Designing a minibinder against a GCN5-related N-acetyltransferase

The target is a GCN5-related N-acetyltransferase from Ligilactobacillus saerimneri.

Target sequence: MADLEQLQVVSVLTFFNSYKSDADVLDMAIYTQHELNLSHLKNELADEDNEFYLIEDLDEHVILAYTKLTRTPEFEGVRPQNSNELLEISRLYTTRGFAGHGLGKQLLQHAEKRAQELGIQELVLCAWKFNFGGLKFYKREGFVTVKEMDYPLGYELRPCPVMYKHL

Starting binder: SEEEDEQNERFLKTLGKYVPPPFREMFRQQPEEARRFVKALRSGDFDEFMKIHREMVEEYVKDNPEDEAVLMDFFN

The predicted pose of the binder on its target:
């Protein structure tokens, strides 16, 4: 595992780059302070329902991409049909300069393999409604939109399609 | 605090791995501004962060004009 501080740097940078054009600066500040501080990230890493998977450049010791997978009995009203849990892709990011190198697909392939190992048949996620690149990527990889939710980002509620894939 | 300052300095050193090469020299030449930059970035004060970034680049490119595009484009 890359150290906690490296995870924080990558998380802040990928979050900033993902939302800087579209989100209110105050809302981004609130999210960063509450969700991306060292204490919170440490707690997420310690939670048995969360799994972090990193793609690293071993020679340079940098994180190229990461995903956070969360086991859950339901997600926004979506419930598993034939198992006890869903596997939520709660974060999936590539670092600047590595987008389009197939790392996102590699992270999704890992998520599918982990779901199979855990006896989970269904993946879920939500993505911001206007994250067109992300939505296109997930649709290409077999996800379908099943509903929309409001996701809190600071004081803002963002419409986020809930996307689903049966494996 | 001294603990927060140490965390900011470790963050800055780690950040150097994720930014284009001219950033490291710019931070070295402007250490007080680099500390403010990291504090703003870690707290999500992105207006202040971008302001400090712009000021640091403007100072740095006086002697390094060839680096302006890479330094400005990375965060824009």

All structures and outcomes here are computed predictions about the interface, not measurements.

Does T14A disrupt the binder's association with the target? No, the prediction is that it promotes it. In the binder's first helix, Thr14 rests against the target's Gln6 and Val9, while alanine meets Glu5 and Gln6. A small side chain that favors helices may let the two surfaces settle together more comfortably. This candidate becomes the best design so far.

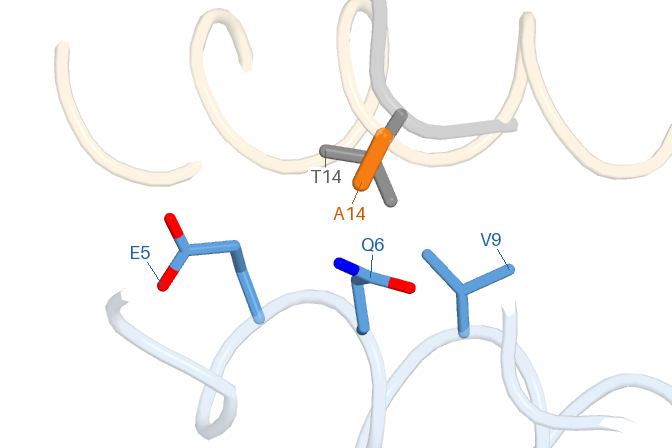
T14A beside the target's Glu5, Gln6 and Val9, with the old side chain in gray, the new one in orange and target residues in blue. These views use one predicted model apiece and draw its polar contacts as dashes; some don't hold up in repeat predictions, and the text doesn't count them.

Does the binder attach better after Y18F+D47A+M50G+F74Y? No, it is predicted to attach far less well, with no reliable placement on the target. The binder's Tyr18 hydrogen-bonds to the target's Gln6 and the backbone of Ile63, and phenylalanine lacks the hydroxyl for that job. The other swaps alter side chains that touch the target's Val25, Phe16 and Arg96, so the blame cannot be assigned to any one.

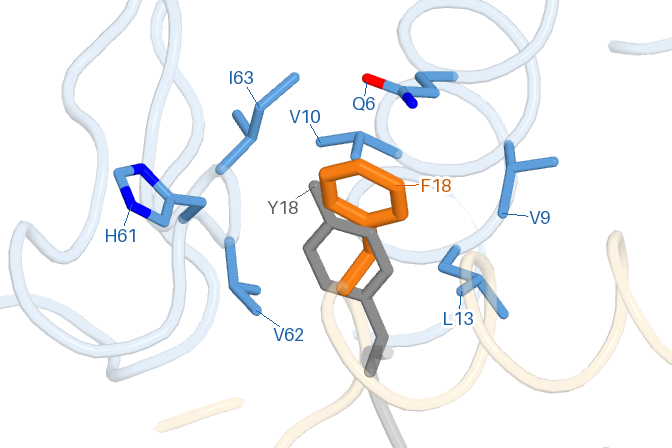
Y18F among target residues including Gln6, Val9, Val10, Val62 and Ile63.

With A14T+F27M+R28K+M72W, is binding tightened or loosened? Loosened, according to the prediction. Threonine returns to binder position 14 and again touches the target's Val9, while the binder's Leu15 loses Val9 and its Tyr18 trades Ile63 for Leu13. The other swaps have no lasting contact with the target. The result fits a preference for alanine at 14, though they could contribute indirectly.

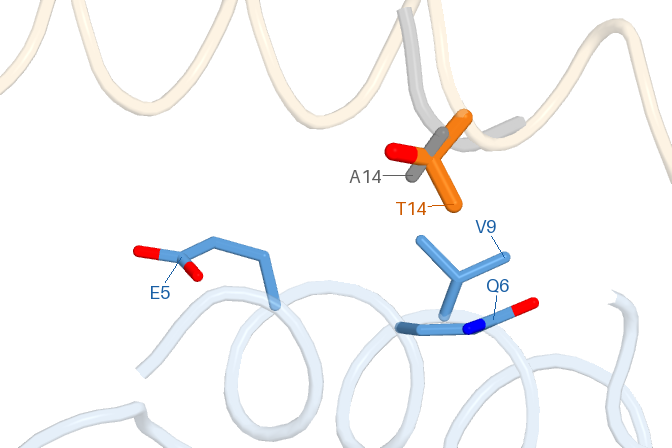
A14T next to the target's Glu5, Gln6 and Val9.

What does F74V do to the interaction? It is predicted to loosen it greatly, leaving no dependable model of the complex. Phe74, in the binder's fifth helix, lies against Arg96 in a target loop. An aromatic ring offers arginine a broad, flat face, which the short, branched valine probably cannot replace.

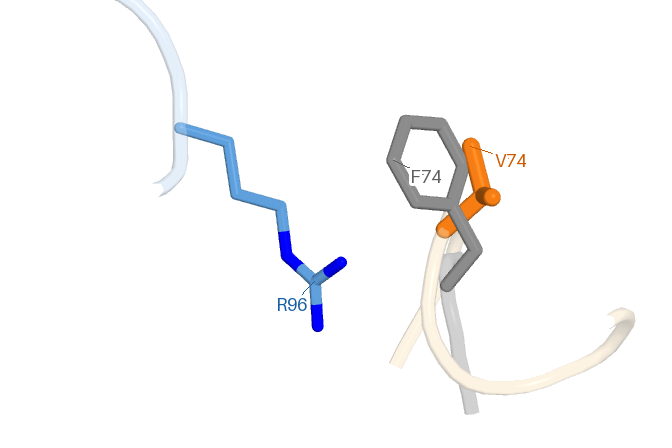
F74V overlaid on the earlier design's pose, near the target's Arg96.

Does R10Y+K17D+Y18N+R42E disrupt the association? Yes, severely in the prediction, which no longer settles on a bound position. Beforehand, the binder's Arg10 grazes the target's Glu5, Lys17 leans on Val62, Tyr18 bonds to Gln6 and Ile63, and Arg42 hydrogen-bonds to Gln8. The swaps remove three positive charges and add two negative ones near an acidic part of the target. Repulsion is plausible, as is asparagine being too short at 18, but neither is tested alone.

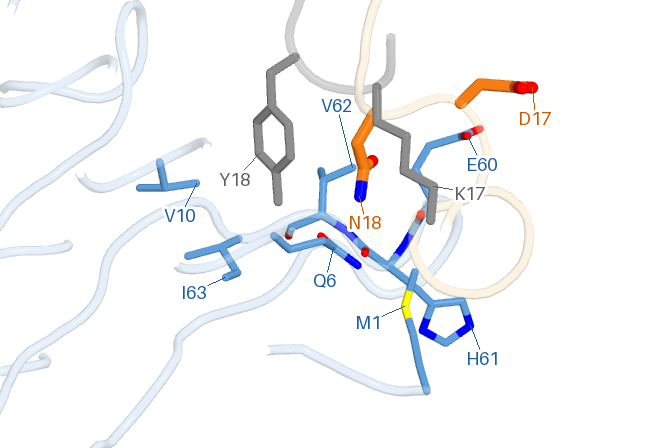
Y18N and K17D overlaid on the earlier design's pose, near target residues including Gln6, Glu60, Val62 and Ile63.

Is attachment any better after G44N? No, it is expected to be far poorer, and the binder cannot be placed with confidence. Gly44 sits in the loop between the binder's third and fourth helices, just brushing the target's Val25, Ala29 and Thr32. There may be no room for a side chain here, or the turn may depend on glycine's backbone freedom.

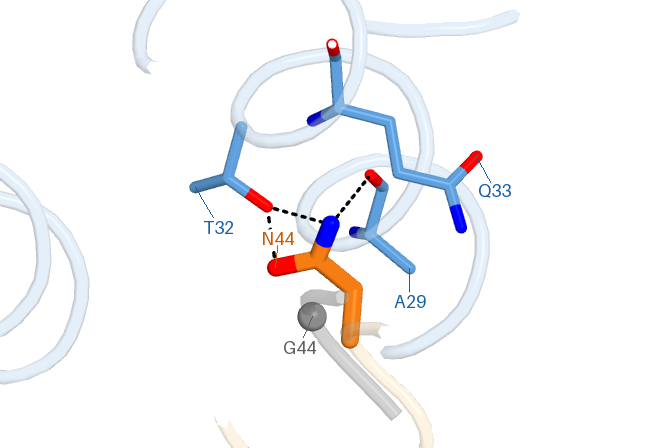
G44N beside the target's Ala29, Thr32 and Gln33.

Does F11L tighten or loosen binding? It loosens predicted binding sharply, and no convincing complex forms. Phe11, in the binder's first helix, covers the target's Gln8 and Val9. Leucine is also hydrophobic, so the loss suggests that the ring's size and flat shape matter.

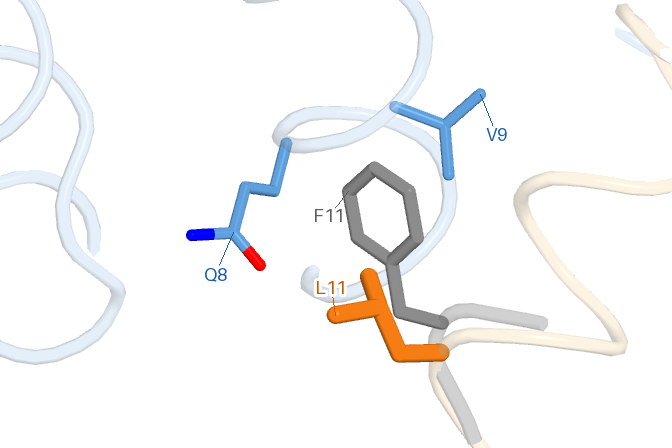
F11L overlaid on the earlier design's pose, by the target's Gln8 and Val9.

What does D45N+F74V do to the interaction? It greatly weakens it in the model, and the binder's position becomes uncertain. The binder's Asp45 is a loop residue with no consistent target contact, while valine at 74 again removes the ring beside the target's Arg96. F74V alone does comparable damage, so all we learn about D45N is that it offers no rescue.

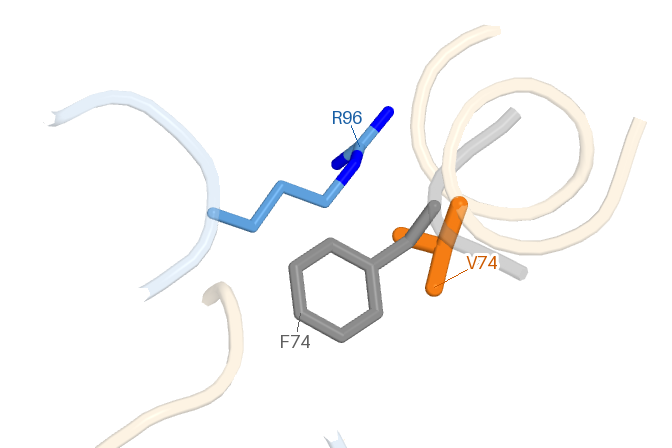
F74V overlaid on the earlier design's pose, with the target's Arg96.

Does F74I disrupt the association? Yes, the predicted disruption is severe, again without a trustworthy bound structure. Isoleucine brings more hydrophobic bulk than valine to the binder position facing the target's Arg96, yet it fares similarly. Both lack a ring and branch close to the backbone, which suits helices less well, so either feature could be responsible.

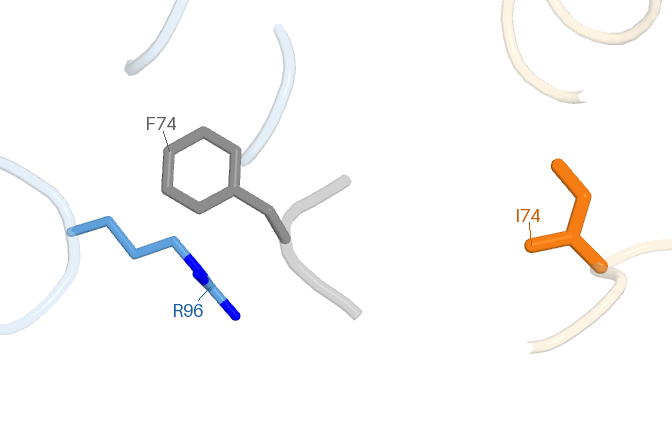
F74I overlaid on the earlier design's pose, next to the target's Arg96.

Does the binder hold on better after R42F+F46Y? No, its predicted hold is far weaker, and no clear docking arrangement emerges. Phenylalanine at binder position 42 cannot make arginine's hydrogen bond to the target's Gln8. Tyrosine at 46, in the fourth helix, brings a hydroxyl to a ring nestled among the target's hydrophobic Phe15, Phe16 and Met28. Either change could be costly.

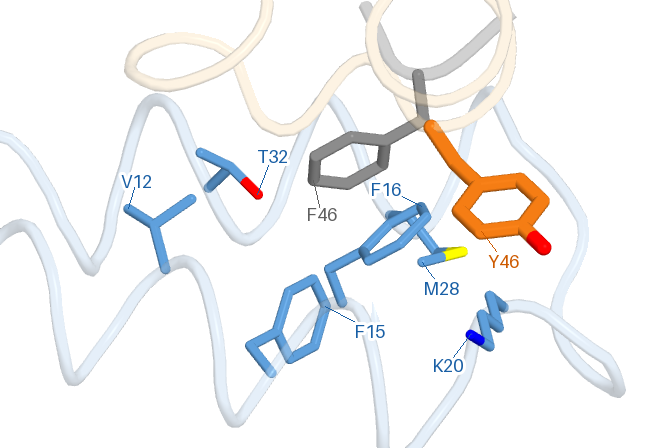
F46Y overlaid on the earlier design's pose, among target residues including Phe15, Phe16, Met28 and Thr32.

With A14I+K17L+D67Y+V70F, is binding tightened or loosened? Loosened, by the look of the model. The binder's Ile14 adds contact with the target's Val9, Leu17 keeps lysine's contact with Val62, and positions 67 and 70 stay off the interface. The binder's Tyr18 gains Leu13 and Thr95, but its Leu15 loses Val9, Arg42 loses Gln8 and Phe75 loses Leu13. As with threonine, a branched residue at 14 may displace Leu15 from Val9, although the accompanying swaps leave that uncertain.

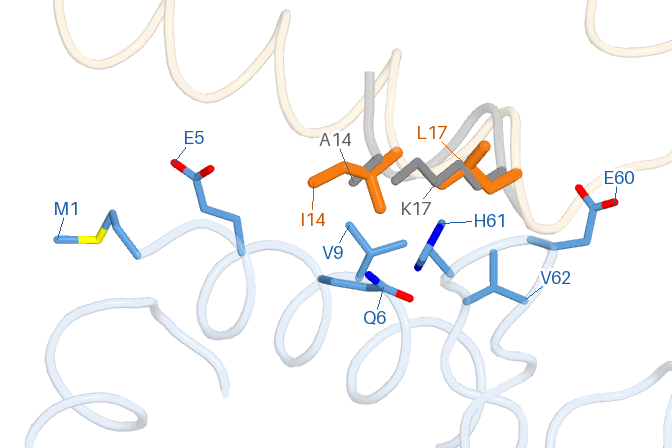
A14I and K17L near target residues including Glu5, Gln6, Val9 and Val62.

What does L15A+Y18F+F46E+F74I do to the interaction? It is computed to loosen it drastically, with no credible bound arrangement. Alanine shortens the binder's Leu15, which touches the target's Val9 and Leu13. Position 18 loses its hydrogen-bonding group, and position 46 presents a charge to a hydrophobic patch. Since F74I is very damaging by itself, the cost of the others remains unknown.

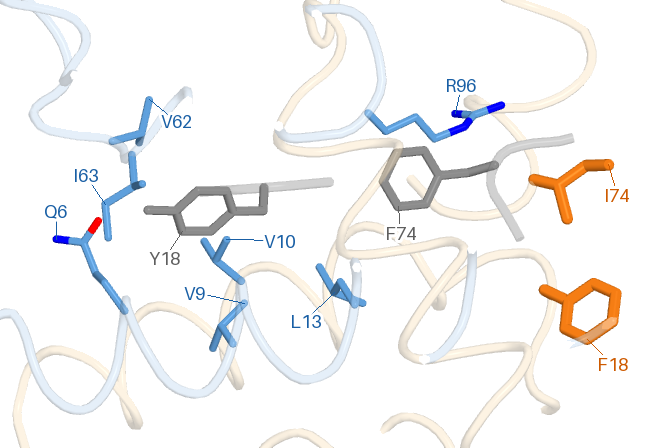
Y18F and F74I overlaid on the earlier design's pose, with target residues including Gln6, Ile63 and Arg96.

Does F46Y on its own disrupt the association? Yes, predicted binding weakens, though the complex still forms. The binder's Tyr46 keeps the target's Phe16 and Met28, loses Phe15, and now touches and hydrogen-bonds to Thr32. The new bond apparently does not repay the altered hydrophobic fit. This milder loss also suggests that R42F adds to the damage when the two are paired.

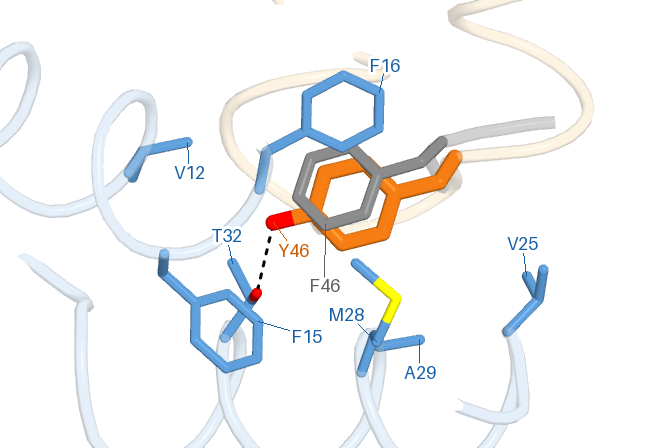
F46Y among target residues including Phe15, Phe16, Met28 and Thr32.

Does the binder attach better after R10L? No, it is predicted to attach much less well, and its location on the target becomes unreliable. Arg10, in the binder's first helix, only skims the target's Glu5 in the best design so far, too little contact to explain such a loss. The two form a salt bridge in the starting design, however, so charge attraction may be what leucine gives up.

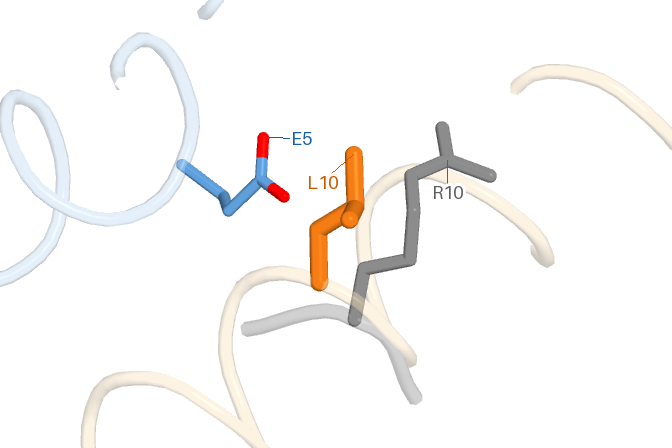
R10L overlaid on the earlier design's pose, beside the target's Glu5.

Is binding tightened or loosened by F46I? Greatly loosened in the prediction, which finds no secure way to seat the binder. Isoleucine stays hydrophobic but probably cannot span the target's Phe15, Phe16 and Met28 as the binder's Phe46 does. Tyrosine alone costs less, which points to a need for an aromatic ring here.

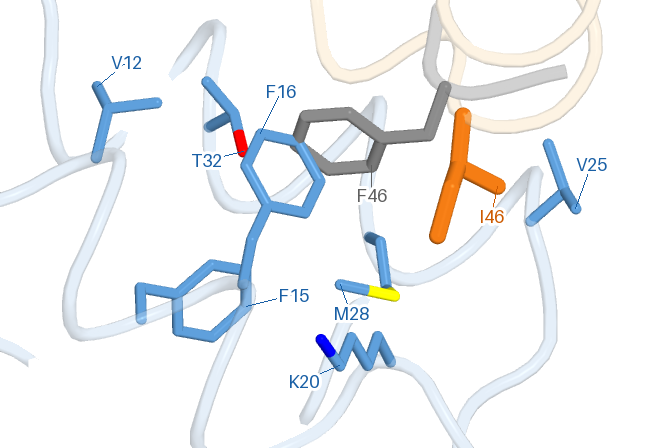
F46I among target residues including Val12, Phe15, Phe16 and Met28.

What does Y18Q+F49M do to the interaction? It tightens it in the model. The binder's Gln18 retains both hydrogen bonds, to the target's Gln6 and Ile63 backbone, and still touches Val9 and Val10, while giving up Val62. Met49, in the fourth helix, takes over phenylalanine's contact with the target's Phe16. Elsewhere the binder's Leu41 gains Leu13, while Leu15 loses it, Lys17 loses Val62 and Arg42 loses Gln8.

A long polar side chain seems able to do tyrosine's job at 18 without the ring, though the gain belongs to the two swaps together. This candidate is the new best design so far, still carrying T14A.

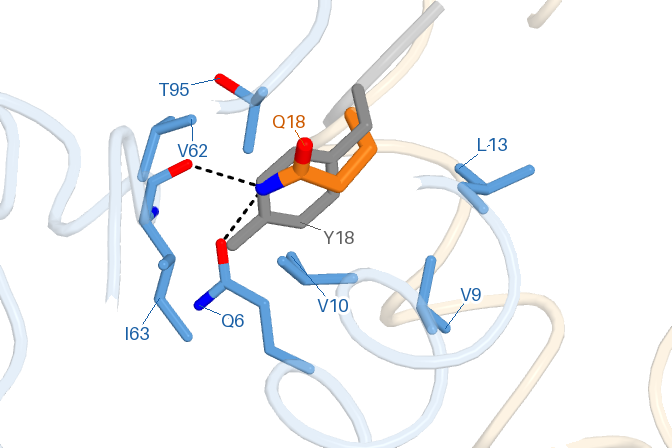
Y18Q among target residues including Gln6, Val9, Val10 and Ile63.

Does G16L+F27L+S43T+V70I disrupt the association? No, it is predicted to promote it. Of these binder positions, only 43 steadily contacts the target, and threonine keeps serine's backbone hydrogen bond to Gln33. The binder's Phe75 gains the target's Leu13, while Phe74 leaves Arg96 and is found against Leu13. These shifts do not clearly explain the gain. Leucine in place of Gly16 may steady the first helix, but no swap is isolated. All four are kept.

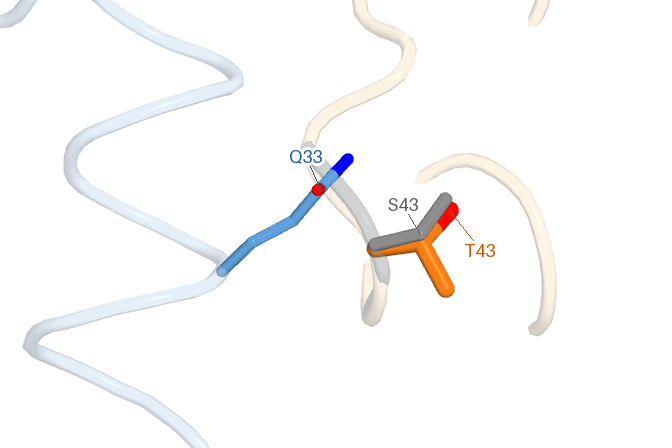
S43T beside the target's Gln33.

That candidate is the best overall. It carries T14A+G16L+Y18Q+F27L+S43T+F49M+V70I, has a confidently modelled interface, and is predicted to bind far better than the starting design.

Final binder: SEEEDEQNERFLKALLKQVPPPFREMLRQQPEEARRFVKALRTGDFDEMMKIHREMVEEYVKDNPEDEAILMDFFN

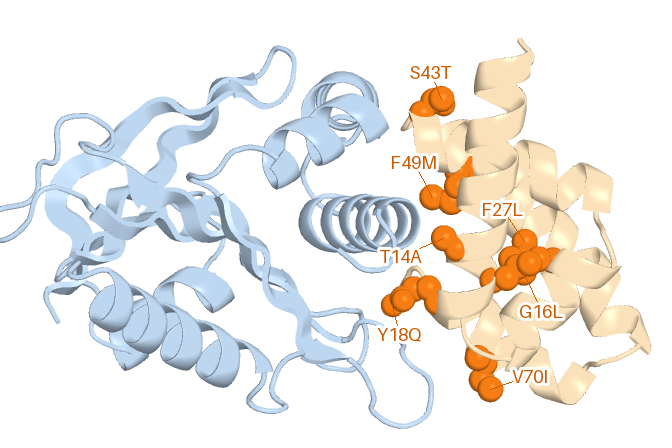
The whole final complex, with the target in pale blue, the binder in pale orange and side chains that differ from the start as orange spheres.

Against this target, the predictions favor a hydrophobic core covering its Val9, Val12, Leu13, Phe15, Phe16 and Met28. Phenylalanine is preferred at binder positions 11, 46 and 74, supported by Leu15, Leu41, Met49, Met50 and Phe75. Around that core, they favor binder Arg10 opposite the target's Glu5, a small alanine at 14, and a long hydrogen-bonding side chain such as glutamine at 18 to reach the target's Gln6 and Ile63. The backbone of binder residues 43, 73, 75 and 76 adds hydrogen bonds to the target's Gln33, Arg96 and Lys20.

The predictions argue against trading the binder's rings at 11, 46 and 74 for aliphatic side chains, adding a hydroxyl at 46, removing the charge at 10, or replacing Gly44 with a bulkier residue. Branched side chains at 14 also look unfavorable, even where they add contact with the target.